# Fitting a helical minibinder to a Staphylococcus pathogenicity island protein

How can a pair of helices grip a surface that is partly greasy and partly polar? The site on this Staphylococcus pathogenicity island protein mixes leucines and isoleucines with charged side chains, asparagines and exposed backbone. Covering the nonpolar groups releases water, but any polar group covered along with them needs a new partner.

Target sequence: MKQQNKKEVQELPEEHRHVLNEIINAPNKHITRDKLVMKLGKPQSYTRTINAIISELILKYGYIIGSTRRNGYYLCESNEDIDKAIYTLQSLNGGIFRRIEVLKKAKQNK

Starting binder, 87 residues: QRLTESELLELALALTRVRRRIQREFRRELASGEISEATYRRFRDALDDAYIPAYETIREGADSPGASDAFRALRRVHRRARREISQ

A model of the two together, with the target as the first chain:
């Protein structure tokens, strides 16, 4: 008998499910993009597709996936993990932001 | 019984920690030879099959009974695996 209070669970596309499974089953918690491509049996050209799938897992499906430059992707299991993922993204954005500001100033100083 | 977004986040993180604890158990049993590689893959697949829908239920806005059911799903996989090993 169905419980009327439960929300229906959305199914992941098969490709997203395979990527997620490799991340959550990584032996050392982390898996690099190159290792993901290799474990999925895909050519190295699949790298852009991996990026898109992980973006959708986070933004569309709500999986809290963090990354590091050295060790790759991991599924967050604590607020500490989330803080580390945010710090990594903020560092990348800060570099891009600084470059934009330098270019804007050059344009204004003409 | 409604859960806030902050409570749902904390429950999703907790569910992920429970999954990882069970996964580490299965890996130790594989490494020690208590289970075969084929048995390990079966346990891993069962755990993944329970975890993914449970996680999505929580992230999509489970009520308190729905969240409890999510954790119960993982406990069932764990209990079944432990019974099989003890036979």
């Amino acid at each position: 008998m169905k419980q009327q209070n439960k929300k229906e669970v959305q199914e992941l596309p098969e490709e997203h499910r395979h990527v997620l499974n490799e991340i959550i089953n990584a032996p050392n918690k982390h898996i690099t993009r190159d290792k993901l491509v290799m474990k999925l049996g895909k050519p190295q050209s699949y790298t852009r597709t991996i990026n898109a799938i992980i973006s959708e897992l986070i933004l569309k499906y709500g999986y809290i996936i963090g990354s590091t430059r050295r060790n790759g992707y991991y599924l967050c299991e604590s607020n500490e993990d989330i803080d580390k993922a945010i710090y990594t993204l903020q560092s990348l954005n800060g570099g891009i932001f600084r470059r934009i500001e330098v270019l804007k100033k050059a344009k204004q100083n003409k | 019984q409604r859960l806030t977004e902050s409570e749902l986040l904390e429950l999703a993180l907790a569910l992920t920690r429970v999954r990882r604890r069970i996964q580490r158990e299965f890996r130790r049993e594989l490494a020690s030879g208590e289970i075969s590689e084929a048995t390990y893959r079966r346990f891993r697949d069962a755990l993944d099959d329970a975890y993914i829908p449970a996680y999505e239920t929580i992230r999509e806005g489970a009520d308190s009974p729905g969240a409890s059911d999510a954790f119960r799903a993982l406990r069932r996989v764990h209990r079944r695996a432990r019974r099989e090993i003890s036979q």

The structures and binding effects described here are computed, and none is a laboratory measurement. Each round mutates the binder and compares the result with the parent sequence, meaning the best design so far. The binder meets the target through its first two helices.

## The third helix and the two contact helices

Binder G66, in helix 3, makes no lasting contact with the target. Is G66E predicted to be favourable or unfavourable for binding?

Neither; it looks neutral. The glutamate finds no steady partner either, probably because this position lies away from the interface. The parent sequence is kept.

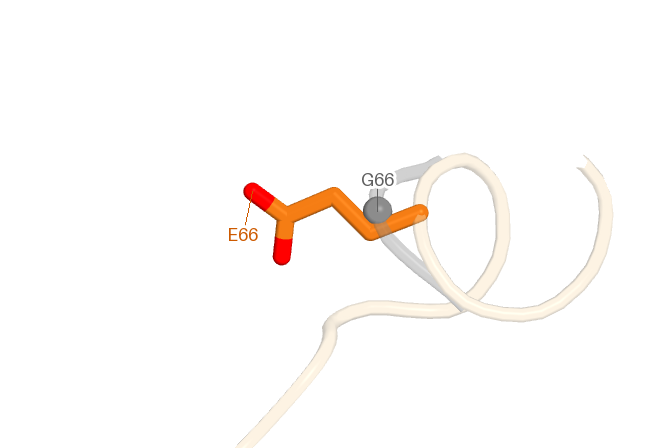
G66E, with no target residue near enough to draw; close-ups show the old side chain in gray, the new one in orange and target residues in blue. Throughout, dashed lines are the polar contacts of just the one model drawn; a bond that most other predictions lack is treated as absent in the text.

Binder R27 hydrogen-bonds to the backbone of target N25 and P27, Y51 rests on target L75, and I52 lies against target R17 and L20. Does R27S/Y51W/I52T improve the predicted affinity?

No, it drops sharply, and the complex cannot be modelled reliably. Serine lacks arginine's reach, tryptophan adds bulk and threonine offers less nonpolar surface. Any of these could be responsible.

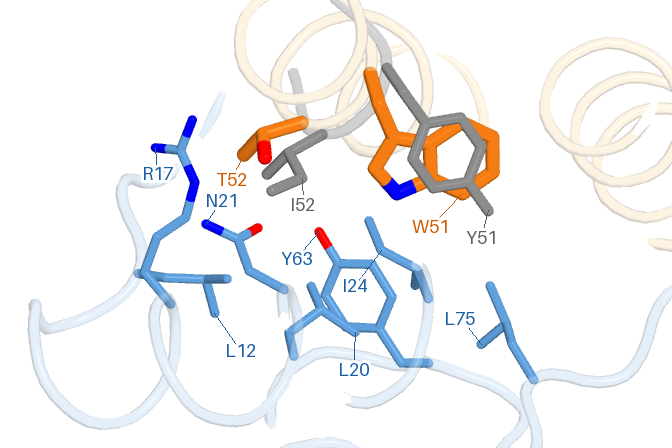
I52T and Y51W overlaid on the parent's pose, with target L12, R17, L20, N21, I24, Y63 and L75.

Binder E10 hydrogen-bonds to target N79, binder R17 leans on target E77 and bonds to its backbone, and binder D49 forms a salt bridge with target R17. What is the predicted effect of E10F/R17L/D49Y on complex formation?

It is strongly disfavoured, and no dependable arrangement emerges. Trading charged side chains for largely nonpolar ones plausibly strands their polar partners, though the individual costs are unknown.

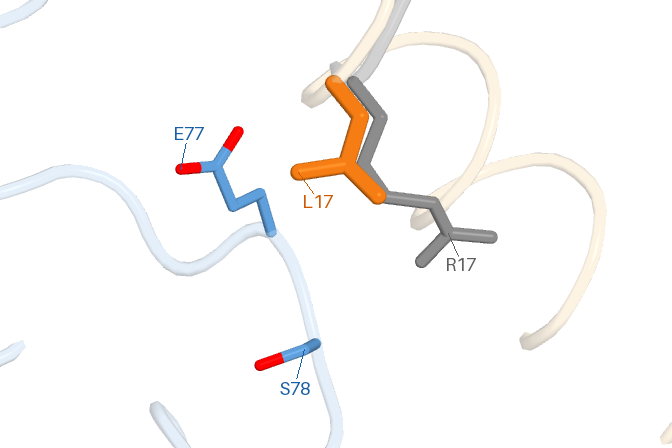
R17L overlaid on the parent's pose, beside target E77 and S78.

Binder D49 pairs with target R17, while T57 only grazes target V9. Is D49E/T57I likely to strengthen binding?

No, it probably weakens it greatly, leaving the binder's placement uncertain. Glutamate keeps the charge but carries it farther out, which might spoil the salt bridge. The isoleucine could equally be at fault.

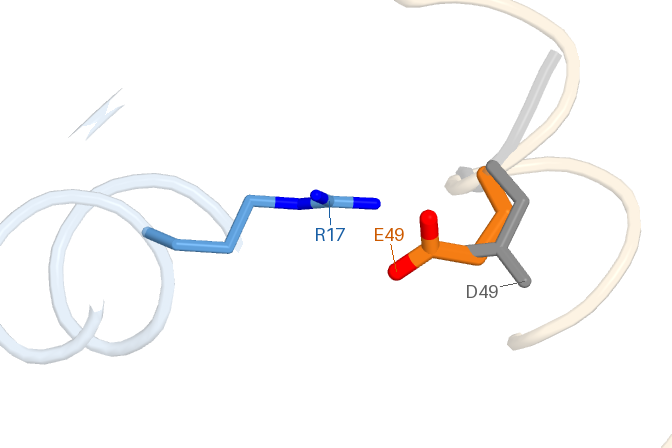
D49E overlaid on the parent's pose, with target R17.

Binder R20 lies against target K29 and forms a salt bridge with target E77, while R27 bonds to the target backbone at N25 and P27. Is R20Q/R27H harmful or helpful to the modelled complex?

Very harmful. No trustworthy binding geometry is found. Both replacements are shorter than arginine and mostly uncharged, so lost reach and charge are reasonable suspects.

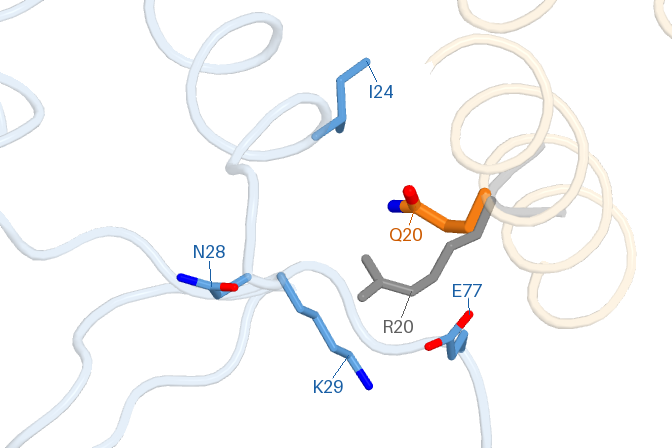
R20Q overlaid on the parent's pose, among target I24, N28, K29 and E77.

## Around target L20, I24 and N25

Binder R27 reaches the backbone of target N25 and P27, and I52 sits on target R17 and L20. Is R27F/I52L expected to be favourable or unfavourable for binding?

Strongly unfavourable, with no well-defined complex. Phenylalanine's ring cannot donate arginine's hydrogen bonds, and leucine branches differently from isoleucine. Because the two change together, leucine's own effect remains open.

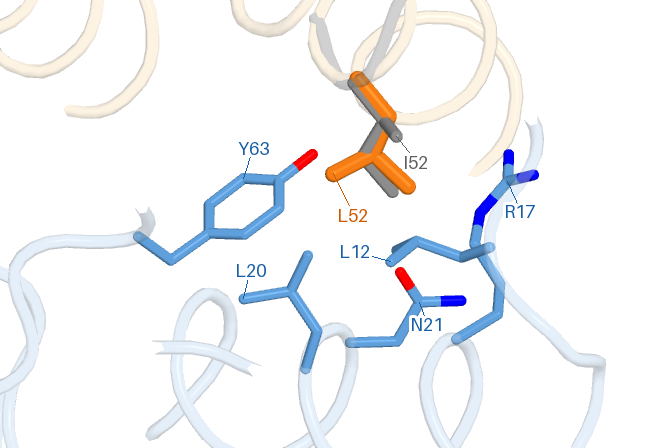
I52L overlaid on the parent's pose, with target L12, R17, L20, N21 and Y63.

Binder I52 covers part of target R17 and L20. Does I52M alone raise the predicted affinity?

No, it holds steady. Methionine keeps that packing and also touches target N21, while its backbone hydrogen-bonds to target Y63. A flexible nonpolar chain apparently fits, but the added contacts bring no clear gain, and the parent keeps I52.

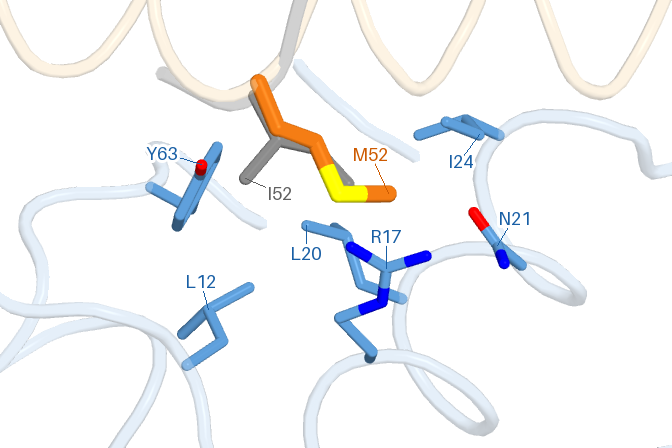
I52M among target L12, R17, L20, N21, I24 and Y63.

Binder R19, in helix 1, lies along target I24 and hydrogen-bonds to its backbone. How is R19E predicted to affect complex formation?

It is heavily disfavoured, and the binder no longer docks convincingly. A backbone carbonyl needs a hydrogen-bond donor. Glutamate probably fails because it presents another acceptor, and a negatively charged one.

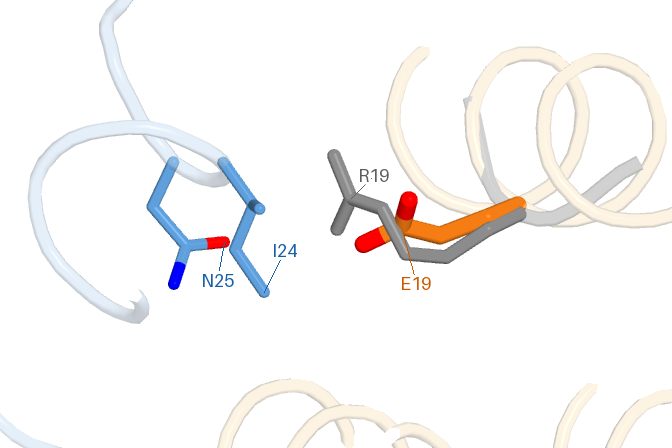
R19E overlaid on the parent's pose, next to target I24 and N25.

Binder E10 bonds to target N79, R44 rests on target N25, and E56 touches target V9 and Y63, hydrogen-bonding to the tyrosine. Is E10F/R44Y/E56Q likely to strengthen binding?

No, the prediction is for much weaker binding, with an uncertain pose. Aromatic rings may sit poorly against these asparagines, whereas glutamine preserves glutamate's shape. This round alone cannot separate their effects.

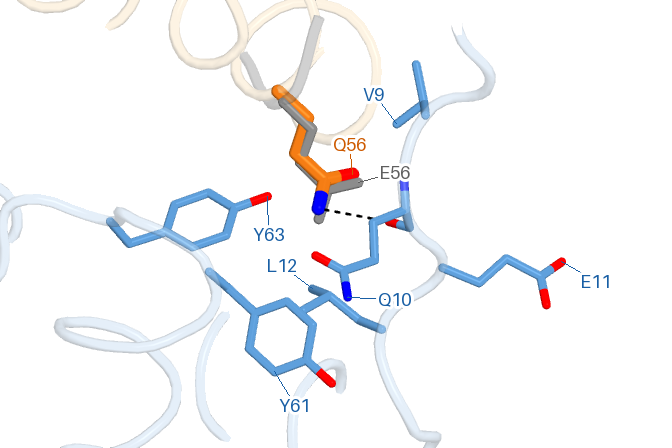
E56Q with target V9, Q10, E11, L12, Y61 and Y63.

## Target E77, I82 and the loop at G62

Binder R20 contacts target K29 and pairs its charge with target E77. Is R20I harmful or helpful to the predicted complex?

Decidedly harmful. Isoleucine still touches target E77, but the salt bridge and the K29 contact disappear. Binder R27 gains packing on target P27, while Q23 and Y55 lose hydrogen bonds to the backbone of target I24 and I64, respectively. The charge pair may therefore steady the wider interface, which would also fit the round containing R20Q.

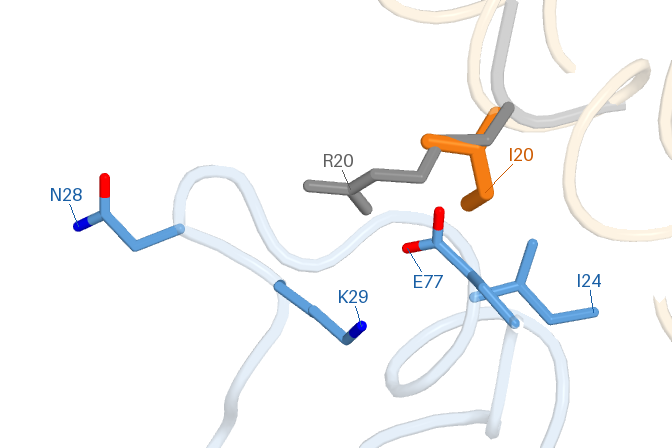
R20I among target I24, N28, K29 and E77.

Binder L13 nestles against target C76, E77, S78 and I82. Is L13E computed to be favourable or unfavourable for binding?

Very unfavourable, and the model settles on no reliable complex. Burying a carboxylate in place of leucine is likely to be costly, especially so near the acidic target E77.

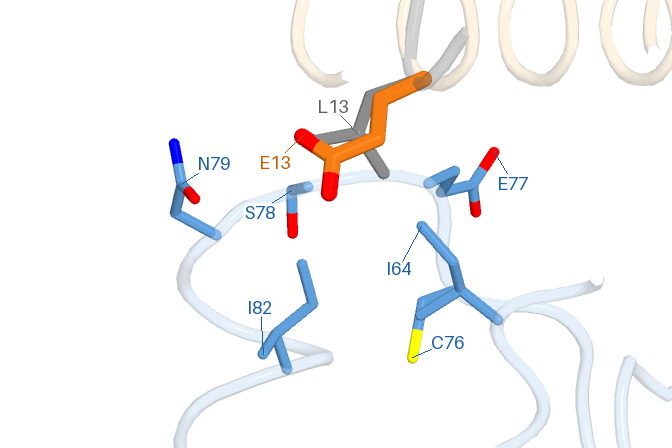
L13E overlaid on the parent's pose, with target I64, C76, E77, S78, N79 and I82.

Binder L9 touches target I82, L13 covers target C76 to S78 as well as I82, and R27 bonds to the backbone of target N25 and P27. Does L9M/L13Q/R27Q improve the predicted affinity?

No, it falls steeply, and the docking becomes doubtful. Glutamine brings a polar group to position 13, as glutamate did, so the problem there may extend beyond charge. The other mutations may contribute too.

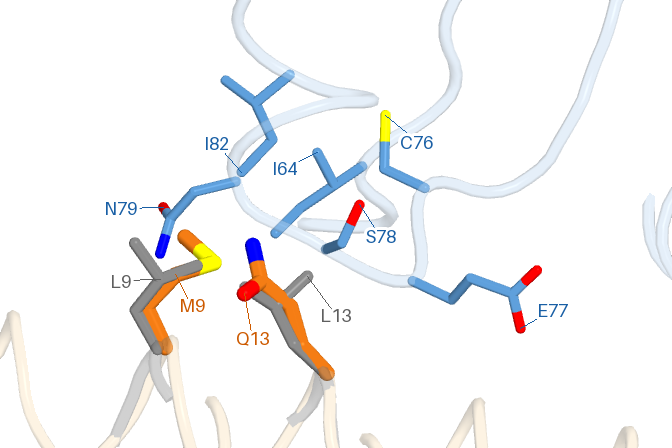
L13Q and L9M overlaid on the parent's pose, with target I64, C76, E77, S78, N79 and I82.

Binder R44 leans on target N25, and R59 hydrogen-bonds to the backbone of target G62. What does the prediction give for complex formation with R44Q/R59M?

It is strongly disfavoured, with no credible placement. Methionine cannot replace arginine as a donor to the backbone, and both mutations remove positive charge. Either could account for the loss.

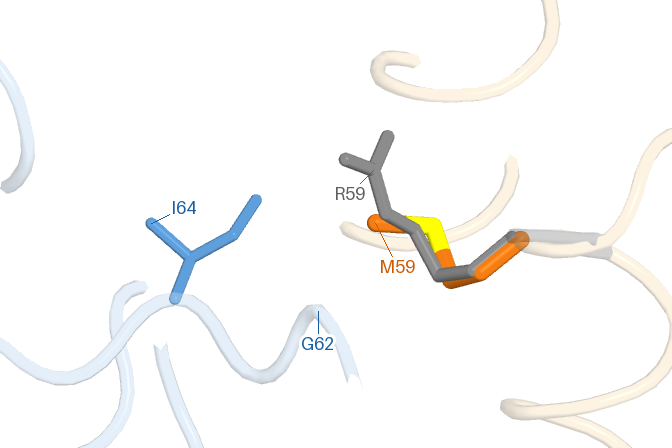
R59M overlaid on the parent's pose, beside target G62 and I64.

## From target N25 across to V9 and Y63

Binder D48 hydrogen-bonds to target N25, while E56 packs against target V9 and Y63 and bonds to the latter. Is D48S/E56Q likely to strengthen binding?

Yes, binding is predicted to improve, and this becomes the parent sequence. S48 only brushes target R17, N21, I24 and N25. Q56 keeps the old contacts and adds a hydrogen bond to the backbone of target Q10. Elsewhere, the backbone of binder I52 bonds to target Y63 and R27 gains packing on target P27, although Q23 and R27 lose their bonds to target N25.

An amide can donate as well as accept, and shedding negative charge may ease burial, but neither mutation is tested alone. The result does suggest that E10F or R44Y caused the trouble in the earlier round with E56Q.

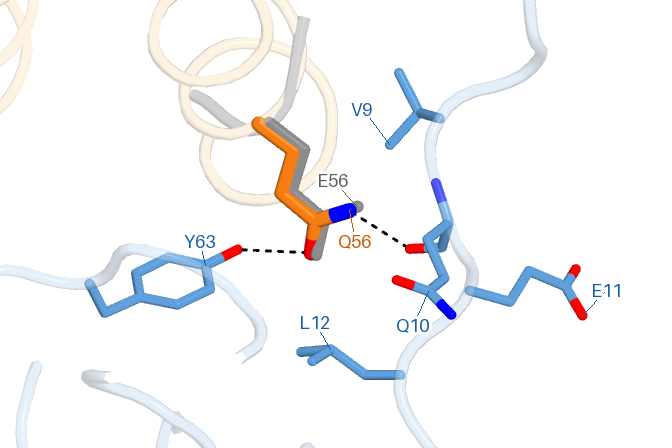
E56Q with target V9, Q10, E11, L12 and Y63.

Binder R44 rests on target N25, and Y51 now covers target I24 and L75. Is R44K/Y51R harmful or helpful to the modelled complex?

Severely harmful; the binder's position becomes unclear. Putting a charge against nonpolar side chains seems the likelier cause, though the lysine cannot be cleared.

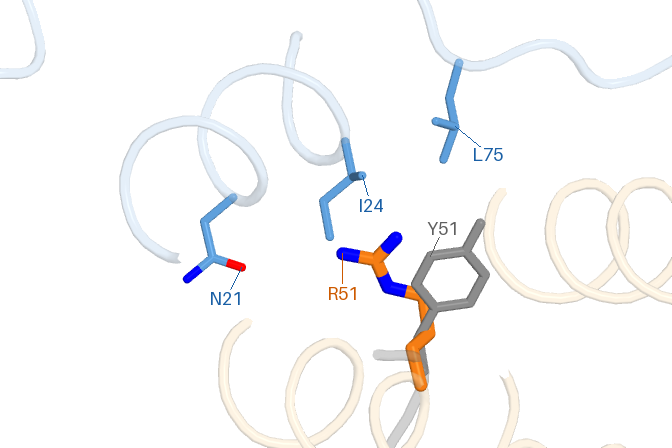
Y51R overlaid on the parent's pose, with target N21, I24 and L75.

Binder I52 packs against target R17 and L20, and its backbone bonds to target Y63. Is I52K predicted to be favourable or unfavourable for binding?

Highly unfavourable, with no convincing pose. Methionine, similarly long and flexible, was tolerated here. That points to lysine's charge, which would sit between a leucine and the positive target R17.

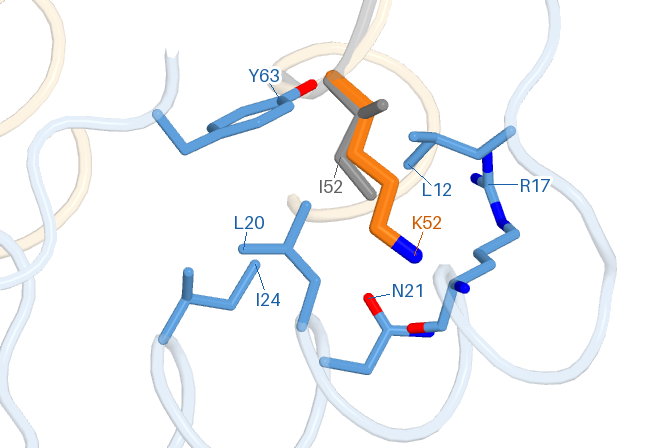
I52K overlaid on the parent's pose, among target L12, R17, L20, N21, I24 and Y63.

Binder R19 still lies along target I24 and bonds to its backbone. Does R19K improve the predicted affinity?

Yes, it improves, and the mutation joins the parent sequence. Lysine preserves those contacts and adds a hydrogen bond to target N25. Binder S48 now bonds to target N25 too, I52 reaches target I24, and Y55 reaches target L75. Taken with R19E, this suggests that the position needs a positive donor, and that lysine's smaller tip lets the surfaces settle closer.

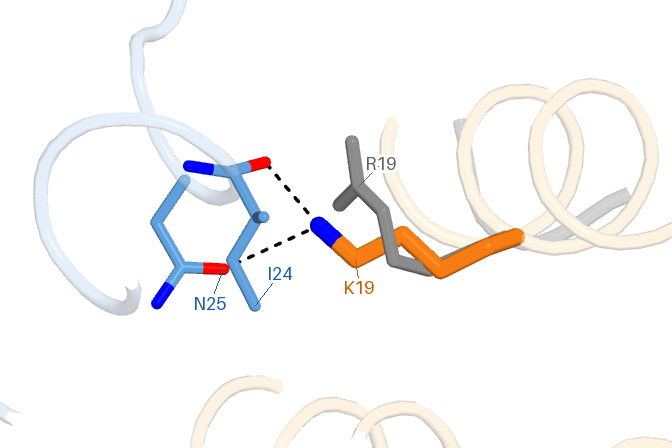
R19K beside target I24 and N25.

Binder Q23 now hydrogen-bonds to the backbone of target A26, Y51 rests on target I24, and E60 skims target V9 and Q10. What is the predicted effect of Q23L/Y51F/E60R on complex formation?

It is favoured, and all three mutations are carried forward. L23 gives up the hydrogen bond and packs against target N25. F51 covers target I24 and L75, while R60 lies on target V9 and bonds to the backbone of target E8. Better nonpolar packing and arginine's reach could both help, but the credit cannot be divided.

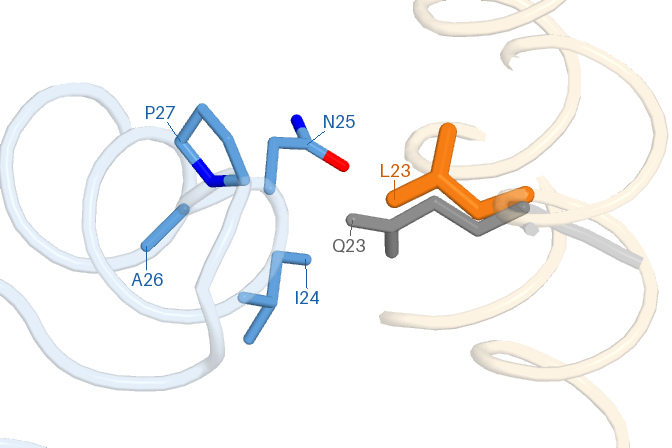
Q23L with target I24, N25, A26 and P27.

## What this target wants from a binder

The best design combines R19K/Q23L/D48S/Y51F/E56Q/E60R. It is predicted to bind far better than the start, and its interface is modelled with confidence.

Final binder sequence: QRLTESELLELALALTRVKRRILREFRRELASGEISEATYRRFRDALSDAFIPAYQTIRRGADSPGASDAFRALRRVHRRARREISQ

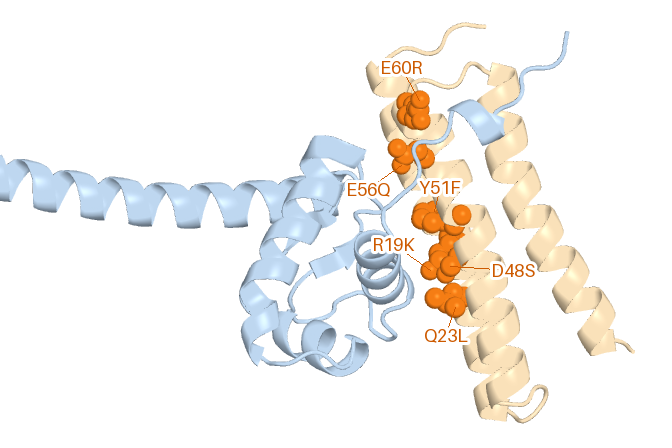
The whole final complex, with the target in pale blue, the binder in pale orange and side chains that differ from the start as orange spheres.

The predictions favour nonpolar side chains at binder position 13, against target C76 to S78 and I82, and at position 52, against target R17, L20 and I24, where isoleucine or methionine serves. Binder F51 and Y55 supply aromatic packing over target I24, L75 and Y63.

Around that packing, they favour lysine at binder position 19 for target I24 and N25, and arginine at position 20 for target E77. The best design also retains D49 opposite target R17, E10 opposite target N79, R44 on target N25, and binder R17, R27 and R59 as donors to exposed backbone. The evidence for these is weaker, since they were changed only in combinations. Likewise, S48 with Q56, and L23 with F51 and R60, are supported only as groups.

The clearest things to avoid, by these predictions, are an acid at binder position 13 or 19, lysine at 52 and loss of the salt bridge at 20.